A patch of protein crowded with arginine and lysine poses an awkward chemical problem. Its side chains are long, flexible and well solvated, so a binder has to repay the cost of displacing their water through charge pairing, hydrogen bonds or close packing. The target here, large ribosomal subunit protein eL13 from the TACK group of archaea, presented such a patch across its strands and loops. All structures and binding outcomes described here were computed, and none came from an experiment.

Target sequence: MEPPKAIVKKPRLVKLGPVDPGVRRGRGFSLGELAEAGLDAKKARKLGLHVDTRRRTVHPWNVEALKKYIERLREAGVEV

Starting binder, an 83-residue minibinder: SSWVREALNKAEDWWSAETEDIEVEENPKARRLDRKYFRLMEREVRRIAKKGKSESERKEVEQKVYEIAEKYSQLFKEAVKNQ

Predicted structure:
């Protein structure tokens, strides 16, 4: 079962006016995102999730992806 | 919600994407640059915010974030290239 990857907003760091920021794959889920899904960093890593301790953003799409992954693991009999 | 926290959030997300493919913990130079990026970013954004909260300070923060991010992207690419 393939774990989800964290998706972050990569802002445009240019002098031009505001432009819709792109979304990109990041290094990992923030501790806040993991906590909202009921995980800490240690448990997350054991489940194959990448953790980024530097990032403090909490994106709802990442929390949703984590919750869906946990649900799939539980349906497959994995202790979460 | 602090506009300072918003600026730092952007810098953090940007860096996470910029370094997505890199095993930072396995490269000593990359680990050092990673720590310096966040330390310098926090220090400079908060230094500017201490001057005031006007549009002038907000624009100065945005420019500083740009400068630091661009500089560290180049330094990081060199560090991982020469591993």
């Amino acid at each position: 079962m393939e774990p989800p990857k964290a998706i972050v907003k990569k802002p445009r760091l240019v002098k031009l006016g505001p432009v819709d920021p792109g979304v990109r794959r990041g290094r990992g889920f923030s501790l806040g995102e993991l906590a909202e899904a009921g995980l800490d960093a240690k448990k997350a890593r054991k489940l194959g999730l990448h953790v980024d301790t530097r990032r403090r953003t909490v994106h709802p799409w990442n929390v949703e992806a984590l919750k869906k992954y946990i649900e799939r693991l539980r349906e497959a009999g994995v202790e979460v | 919600s602090s506009w300072v926290r918003e600026a730092l959030n952007k810098a953090e997300d940007w860096w996470s994407a910029e370094t997505e493919d890199i095993e930072v913990e396995e490269n000593p130079k990359a680990r050092r640059l990673d720590r310096k990026y966040f330390r310098l970013m926090e220090r400079e954004v908060r230094r500017i915010a201490k001057k005031g909260k006007s549009e002038s300070e907000r624009k100065e923060v945005e420019q500083k974030v740009y400068e630091i991010a661009e500089k560290y992207s180049q330094l990081f690419k060199e560090a991982v290239k020469n591993q």

In the starting model, the binder laid its first helix across the site, with further contacts from the following loop and from helices 2 and 3. Each variant was built on the best design up to that point, called the parent, and every mutation refers to the binder.

## Variant 1: K10M

Given K10M in helix 1, the variant was expected to surpass the starting design in binding the target. The binder's lysine had rested against target P11, and methionine did the same. The likely benefit was therefore chemical: methionine offered the proline ring a nonpolar partner of similar length without bringing a positive charge toward a basic surface. K10M was carried forward.

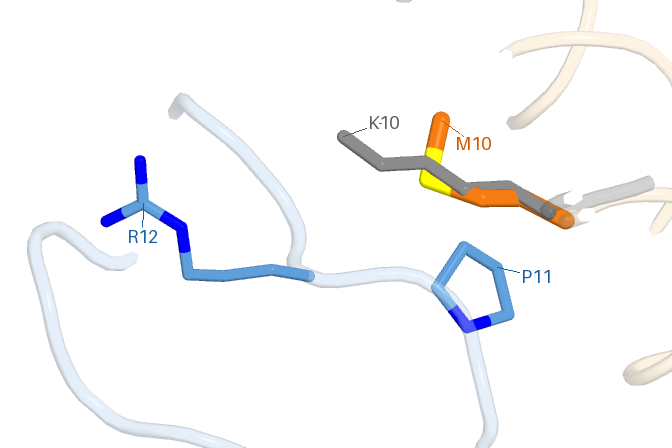
K10M beside target P11 and R12, with the old side chain in gray, the new one in orange and the target's residues in blue. In every panel, a dashed line is a polar contact in that particular model; the discussion ignores those that don't recur across predictions.

## Variant 2: A17W

Predicted affinity after A17W stood far below that of the parent. The small helix 1 alanine had fitted against target R24, whereas the tryptophan variant could not be placed on the target with confidence. A space that suited a methyl group probably had no room for an indole ring. Alanine was retained.

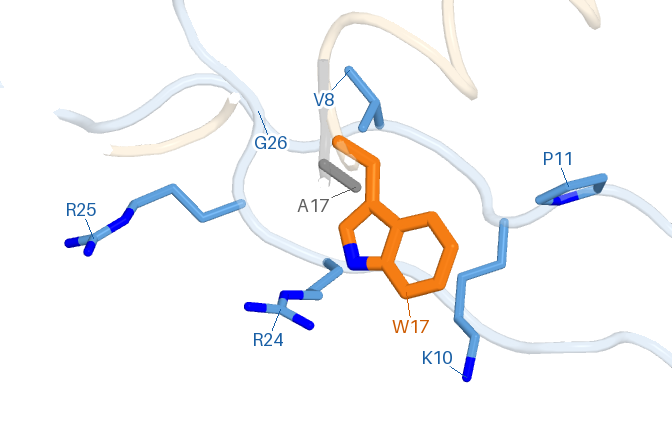
A17W among target V8, K10, P11, R24, R25 and G26.

## Variant 3: W15R

Once W15R was introduced into helix 1, the modelled interaction with the target weakened. Tryptophan had only grazed target R27, but arginine put a like charge next to it. Binder E25 gained a salt bridge to that same target residue, while binder T19 lost its hydrogen bond to it. Binder D13 also lost its hydrogen bond to target T57, and binder M10 left target P11. Repulsion at a marginal position may thus have disturbed contacts along the helix, and the mutation was dropped.

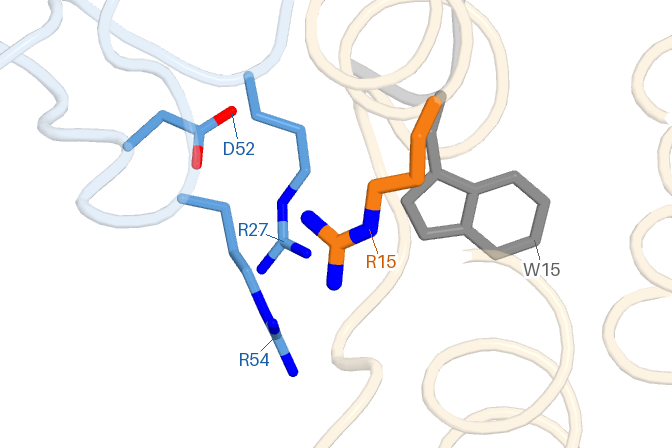
W15R near target R27, D52 and R54.

## Variant 4: D13H and F38H

Introduced together, D13H and F38H were a severe setback for predicted binding. In the parent, D13 on helix 1 had packed against target V8, formed a salt bridge with target R55, and hydrogen-bonded to target T57, H59 and the backbone of K9. Binder F38 on helix 2 had lain against target R54. The variant had no reliable bound arrangement. A larger, mostly neutral histidine would be unlikely to reproduce the aspartate's network, although its effect could not be separated from that of F38H. Neither mutation was kept.

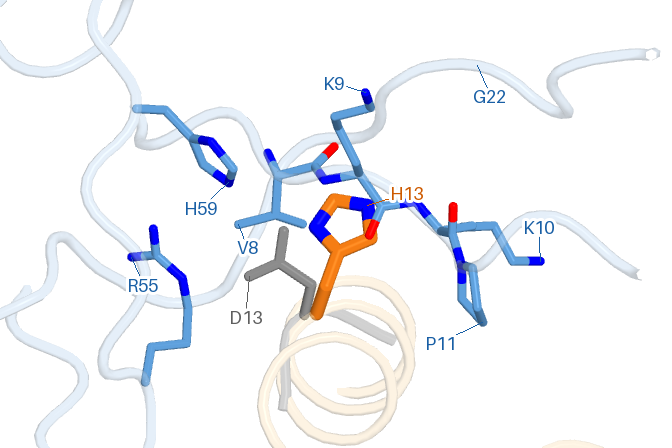
D13H, with the variant laid onto the parent's pose, near target V8, K9, R55 and H59.

## Variant 5: E12Q and E20L

Judged against the parent, E12Q with E20L conferred greatly diminished binding in the prediction. On helix 1, glutamine preserved the glutamate's packing against target R54 and R55 and its hydrogen bond to the backbone of target R56. In the loop, leucine still touched target R25 and G26 but could not form the salt bridge to R25. That was the visible difference, yet with two mutations present it did not establish the cause of so large a drop. The parent stood.

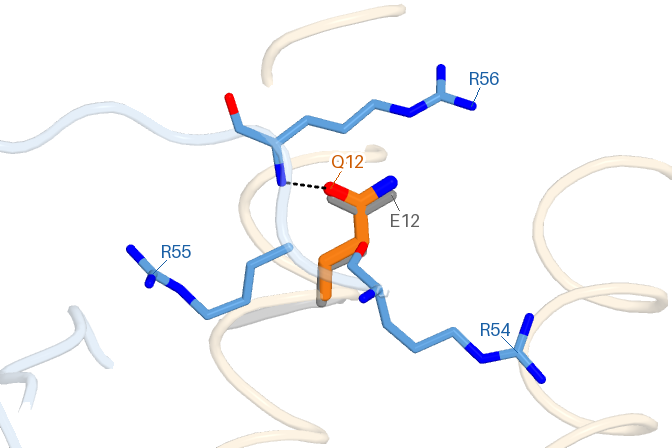
E12Q alongside target R54, R55 and R56.

## Variant 6: S16E

With S16E, the variant was expected to fall far short of the parent in binding. This helix 1 serine had nestled against target V8 and R55, hydrogen-bonding to target D52 and to the backbone of target R27. With glutamate, no convincing complex emerged. An acid can look attractive against a basic target, but here it would have been too long for the space and close to an aspartate, which plausibly explained the result. Serine stayed.

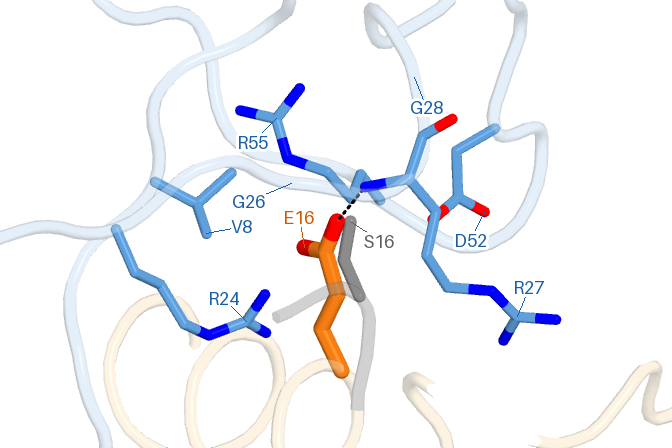
S16E surrounded by target V8, R27, D52 and R55.

## Variant 7: S16Y and Y66L

Computed affinity after S16Y and Y66L lay far beneath the parent's. The pair removed the serine that had bonded to target R27 and D52, along with a helix 3 tyrosine that had leaned on target L13 and K15, and the binder's placement became uncertain. Crowding at binder position 16 would fit both this result and that of S16E, though Y66L may have contributed. Both mutations were discarded.

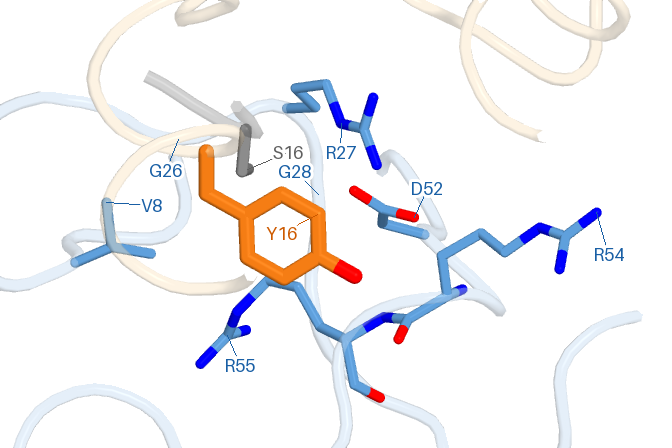
S16Y among target V8, R27, D52, R54 and R55.

## Variant 8: D13L and E23D

Once D13L and E23D were made, the predicted interaction weakened sharply. Leucine resembles aspartate in shape, but its side chain could supply neither the salt bridge to target R55 nor the hydrogen bonds to target K9, T57 and H59. No dependable binding mode remained. Binder E23, in the loop, had made no lasting contact with the target, so suspicion fell mainly on D13L. The parent was unchanged.

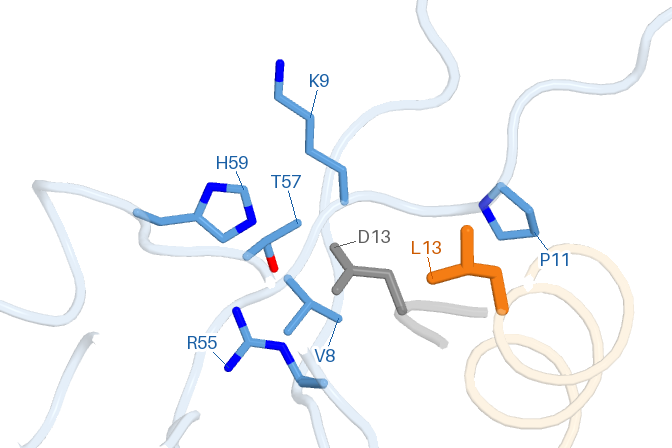
D13L facing target V8, K9, P11, R55, T57 and H59.

## Variant 9: R5K and D13G

In this binder, R5K with D13G was a major setback for modelled binding. Binder R5, early in helix 1, had packed against target R56 despite their like charges. Lysine conserved that charge, whereas glycine at binder position 13 removed the whole bonding side chain and may also have loosened the helix. The variant could not be positioned with any certainty. Loss of the aspartate was again the likelier cause, though it was not isolated, and neither mutation was adopted.

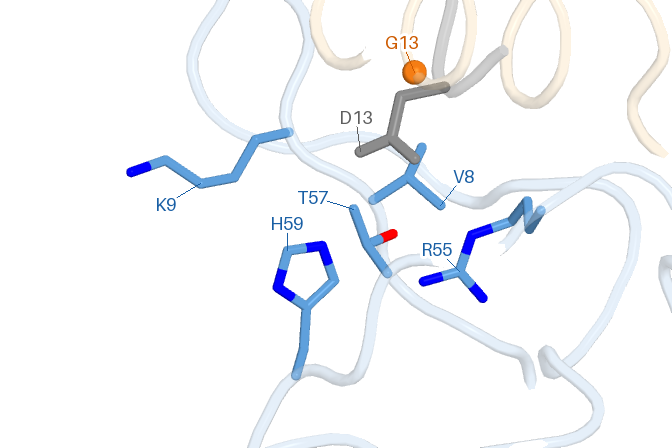
D13G opposite target V8, K9, R55, T57 and H59.

## Variant 10: R5Y

Compared with the parent, R5Y conferred much poorer predicted binding. Tyrosine relieved the like-charge pairing with target R56, but it also gave up the packing there and found no stable contact of its own. Binder E12 meanwhile gained a salt bridge to target R56. On charge alone these changes looked favorable, so the contacts did not readily explain the size of the loss. Arginine was retained.

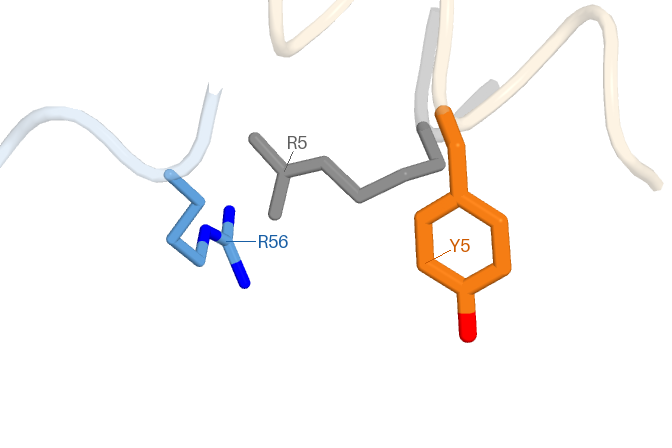
R5Y near target R56.

## Variant 11: D13L

Given D13L alone, the variant was expected to bind far less well than the parent. The aspartate's links to target K9, R55, T57 and H59 gave way to a complex with no well-defined geometry. This showed that the collapse in variant 8 had not required E23D. Together with the histidine and glycine variants, it suggested that this polar pocket needed a compact carboxylate, and D13 stayed.

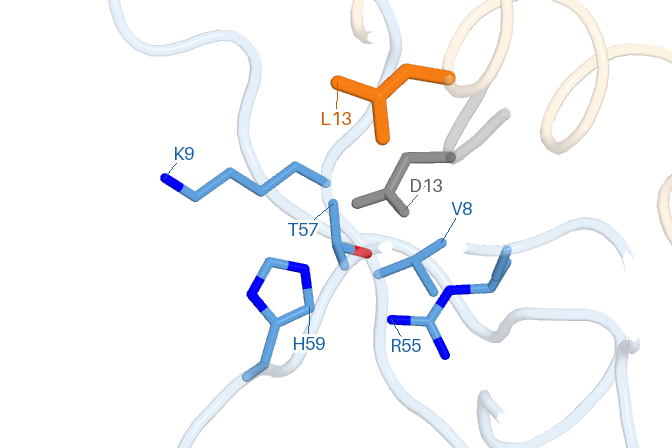
D13L with target V8, K9, R55, T57 and H59.

## Variant 12: E20Y

Predicted affinity after E20Y stood above that of the parent. The loop glutamate had packed against target R25 and G26 and formed a salt bridge with R25. Tyrosine surrendered the bridge but extended the packing to target R27. Aromatic rings lie well against arginine side chains and exposed backbone, and that broader contact probably outweighed a solvent-exposed ion pair. The bridge was evidently dispensable; leucine in variant 5 had lost it without gaining this reach. E20Y joined K10M in the parent.

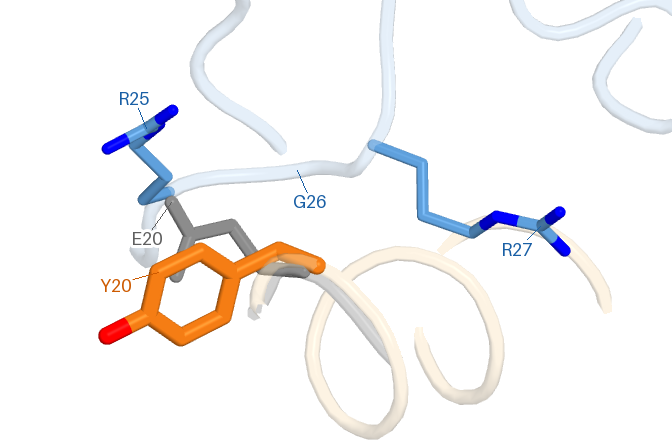
E20Y against target R25, G26 and R27.

## Variant 13: D34G and Y66F

After D34G and Y66F were introduced, the computed interaction weakened greatly. Binder D34 on helix 2 had formed salt bridges with target R27 and R54, and binder Y66 had rested on target L13. The variant yielded no trustworthy bound structure. Phenylalanine preserved the aromatic ring, whereas glycine removed the charge and is a poor helix former, so D34G seemed the more probable cause, though it was not tested alone. The pair was rejected.

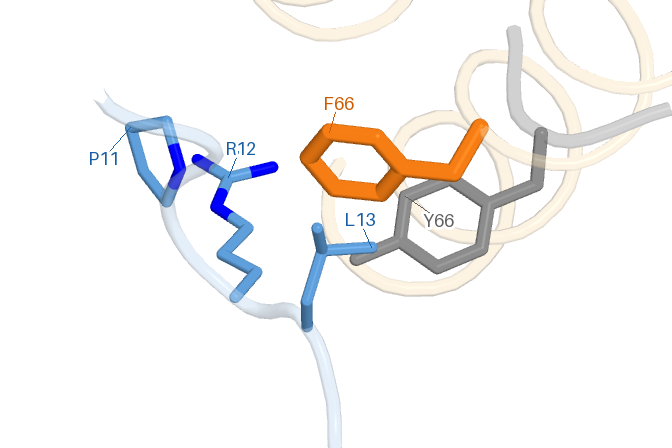
Y66F, with the variant laid onto the parent's pose, beside target P11, R12 and L13.

## Variant 14: E70D

Introduced into helix 3, E70D was a setback for predicted binding. Neither glutamate nor aspartate held a persistent contact with the target, so the interface offered no explanation. Aspartate's lower helix propensity was one possibility. Glutamate was kept.

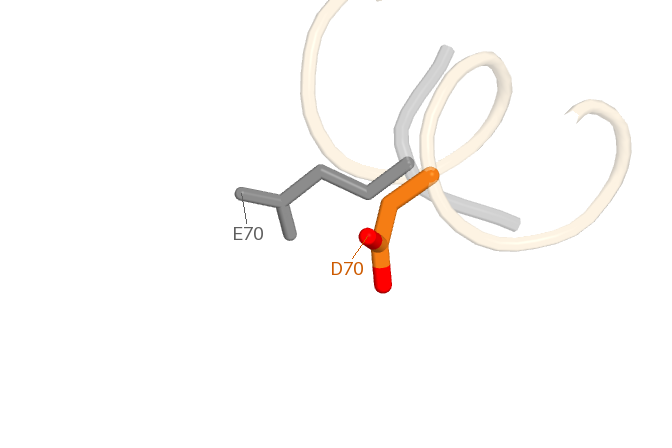
E70D, with the parent laid onto the variant's pose and no target residue close enough to be drawn.

## Variant 15: N9I

Judged against the parent, N9I conferred markedly diminished binding in the model, a large loss. The helix 1 asparagine had packed against target T57, while isoleucine touched target R56 instead. A branched, nonpolar side chain may have fitted poorly beside the polar network around target T57. Binder E12 gained a salt bridge to target R56, but as in variant 10, this did not rescue the design. Asparagine remained.

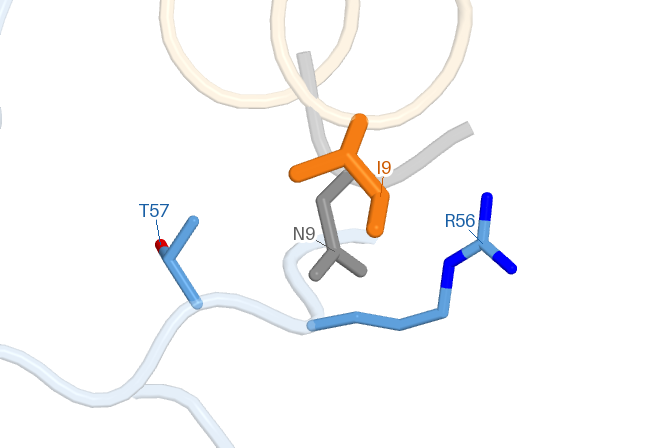
N9I next to target R56 and T57.

## Variant 16: E12R and W14Y

Given E12R and W14Y, both in helix 1, the variant was expected to surpass the parent in binding. Tyrosine kept the tryptophan's packing against target K10 and L13. Arginine lost the glutamate's packing against target R54 and R55 and its hydrogen bond to the backbone of target R56, and placed a like charge near that residue.

Elsewhere, binder N9 gained packing against target R56, the backbone of binder T19 gained a hydrogen bond to target R27, and binder R5 no longer held its charge near target R56. Binder M10 and A17 lost contact with target P11 and R24, respectively. The helix may have settled into a better position, but these mixed changes did not clearly explain the gain, and neither mutation could be credited alone. Both were carried forward.

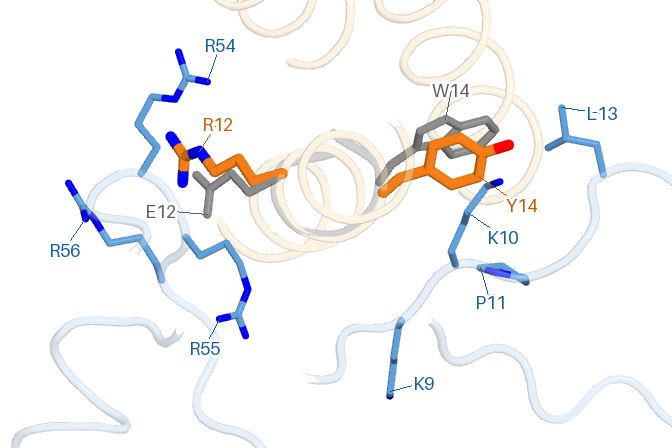
W14Y and E12R with target K10, P11, L13, R54, R55 and R56.

## Variant 17: T19D and R35Y

Modelled affinity after T19D and R35Y stood below that of the parent. Binder T19, at the end of helix 1, had hydrogen-bonded to target R27, whereas aspartate made no sustained contact despite its complementary charge. On helix 2, tyrosine packed against target R54, which the arginine had only brushed. Binder R12 and Y14 gained packing against target R56 and P11, respectively, while binder Y20 lost touch with target G26. The lost hydrogen bonds may have outweighed the added packing, although the mutations were not separated. Neither was kept.

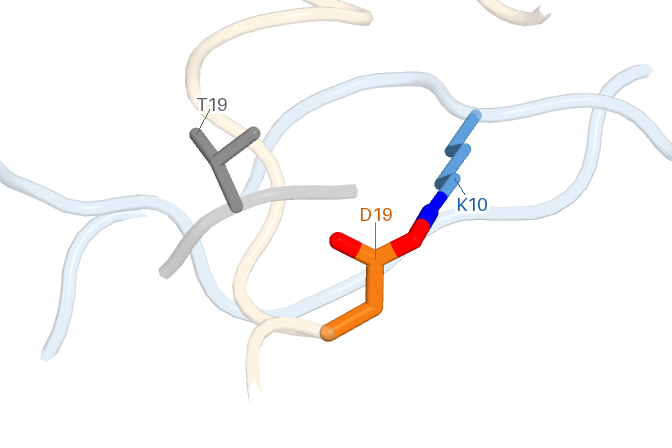
T19D, with the parent laid onto the variant's pose, near target K10.

## What the target wants from a binder

The best design was variant 16, which carried K10M, E12R, W14Y and E20Y. It had a confidently modelled interface and was predicted to bind far better than the starting design.

Final sequence: SSWVREALNMARDYWSAETYDIEVEENPKARRLDRKYFRLMEREVRRIAKKGKSESERKEVEQKVYEIAEKYSQLFKEAVKNQ

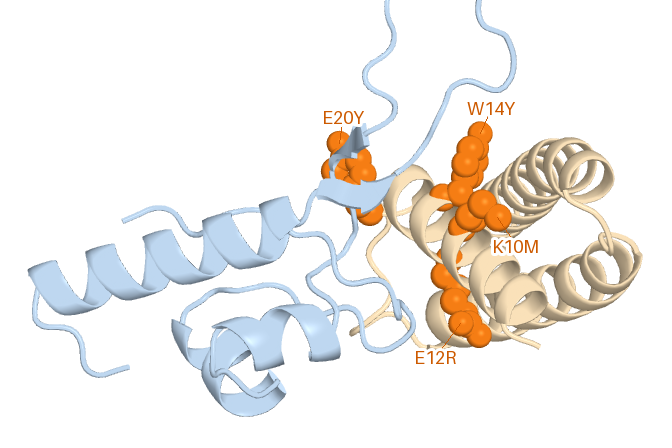
The whole final complex, with the target in pale blue, the binder in pale orange and the side chains that differ from the start as orange spheres.

The predictions favor a first helix with small, precisely placed side chains at its center: aspartate at binder position 13 for target K9, R55, T57 and H59, serine at 16 for target R27 and D52, and alanine at 17. They also favor keeping binder R5, N9 and E70 and, on the weaker evidence of paired mutations, binder T19 for hydrogen bonds to target R27 and binder D34 for salt bridges to target R27 and R54.

Around that polar core, they favor uncharged side chains able to pack: methionine at binder position 10, an aromatic ring at 14 against target K10 and L13, and tyrosine at 20 across target R25 to R27. Arginine at binder position 12 is supported only in company with Y14.

They disfavor replacing binder D13, enlarging positions 16 or 17, or placing a positive charge at 15 beside target R27. Basic as this surface is, the predictions reward an acidic side chain only where its length and neighbors suit it, and a new salt bridge is no guarantee of a better design.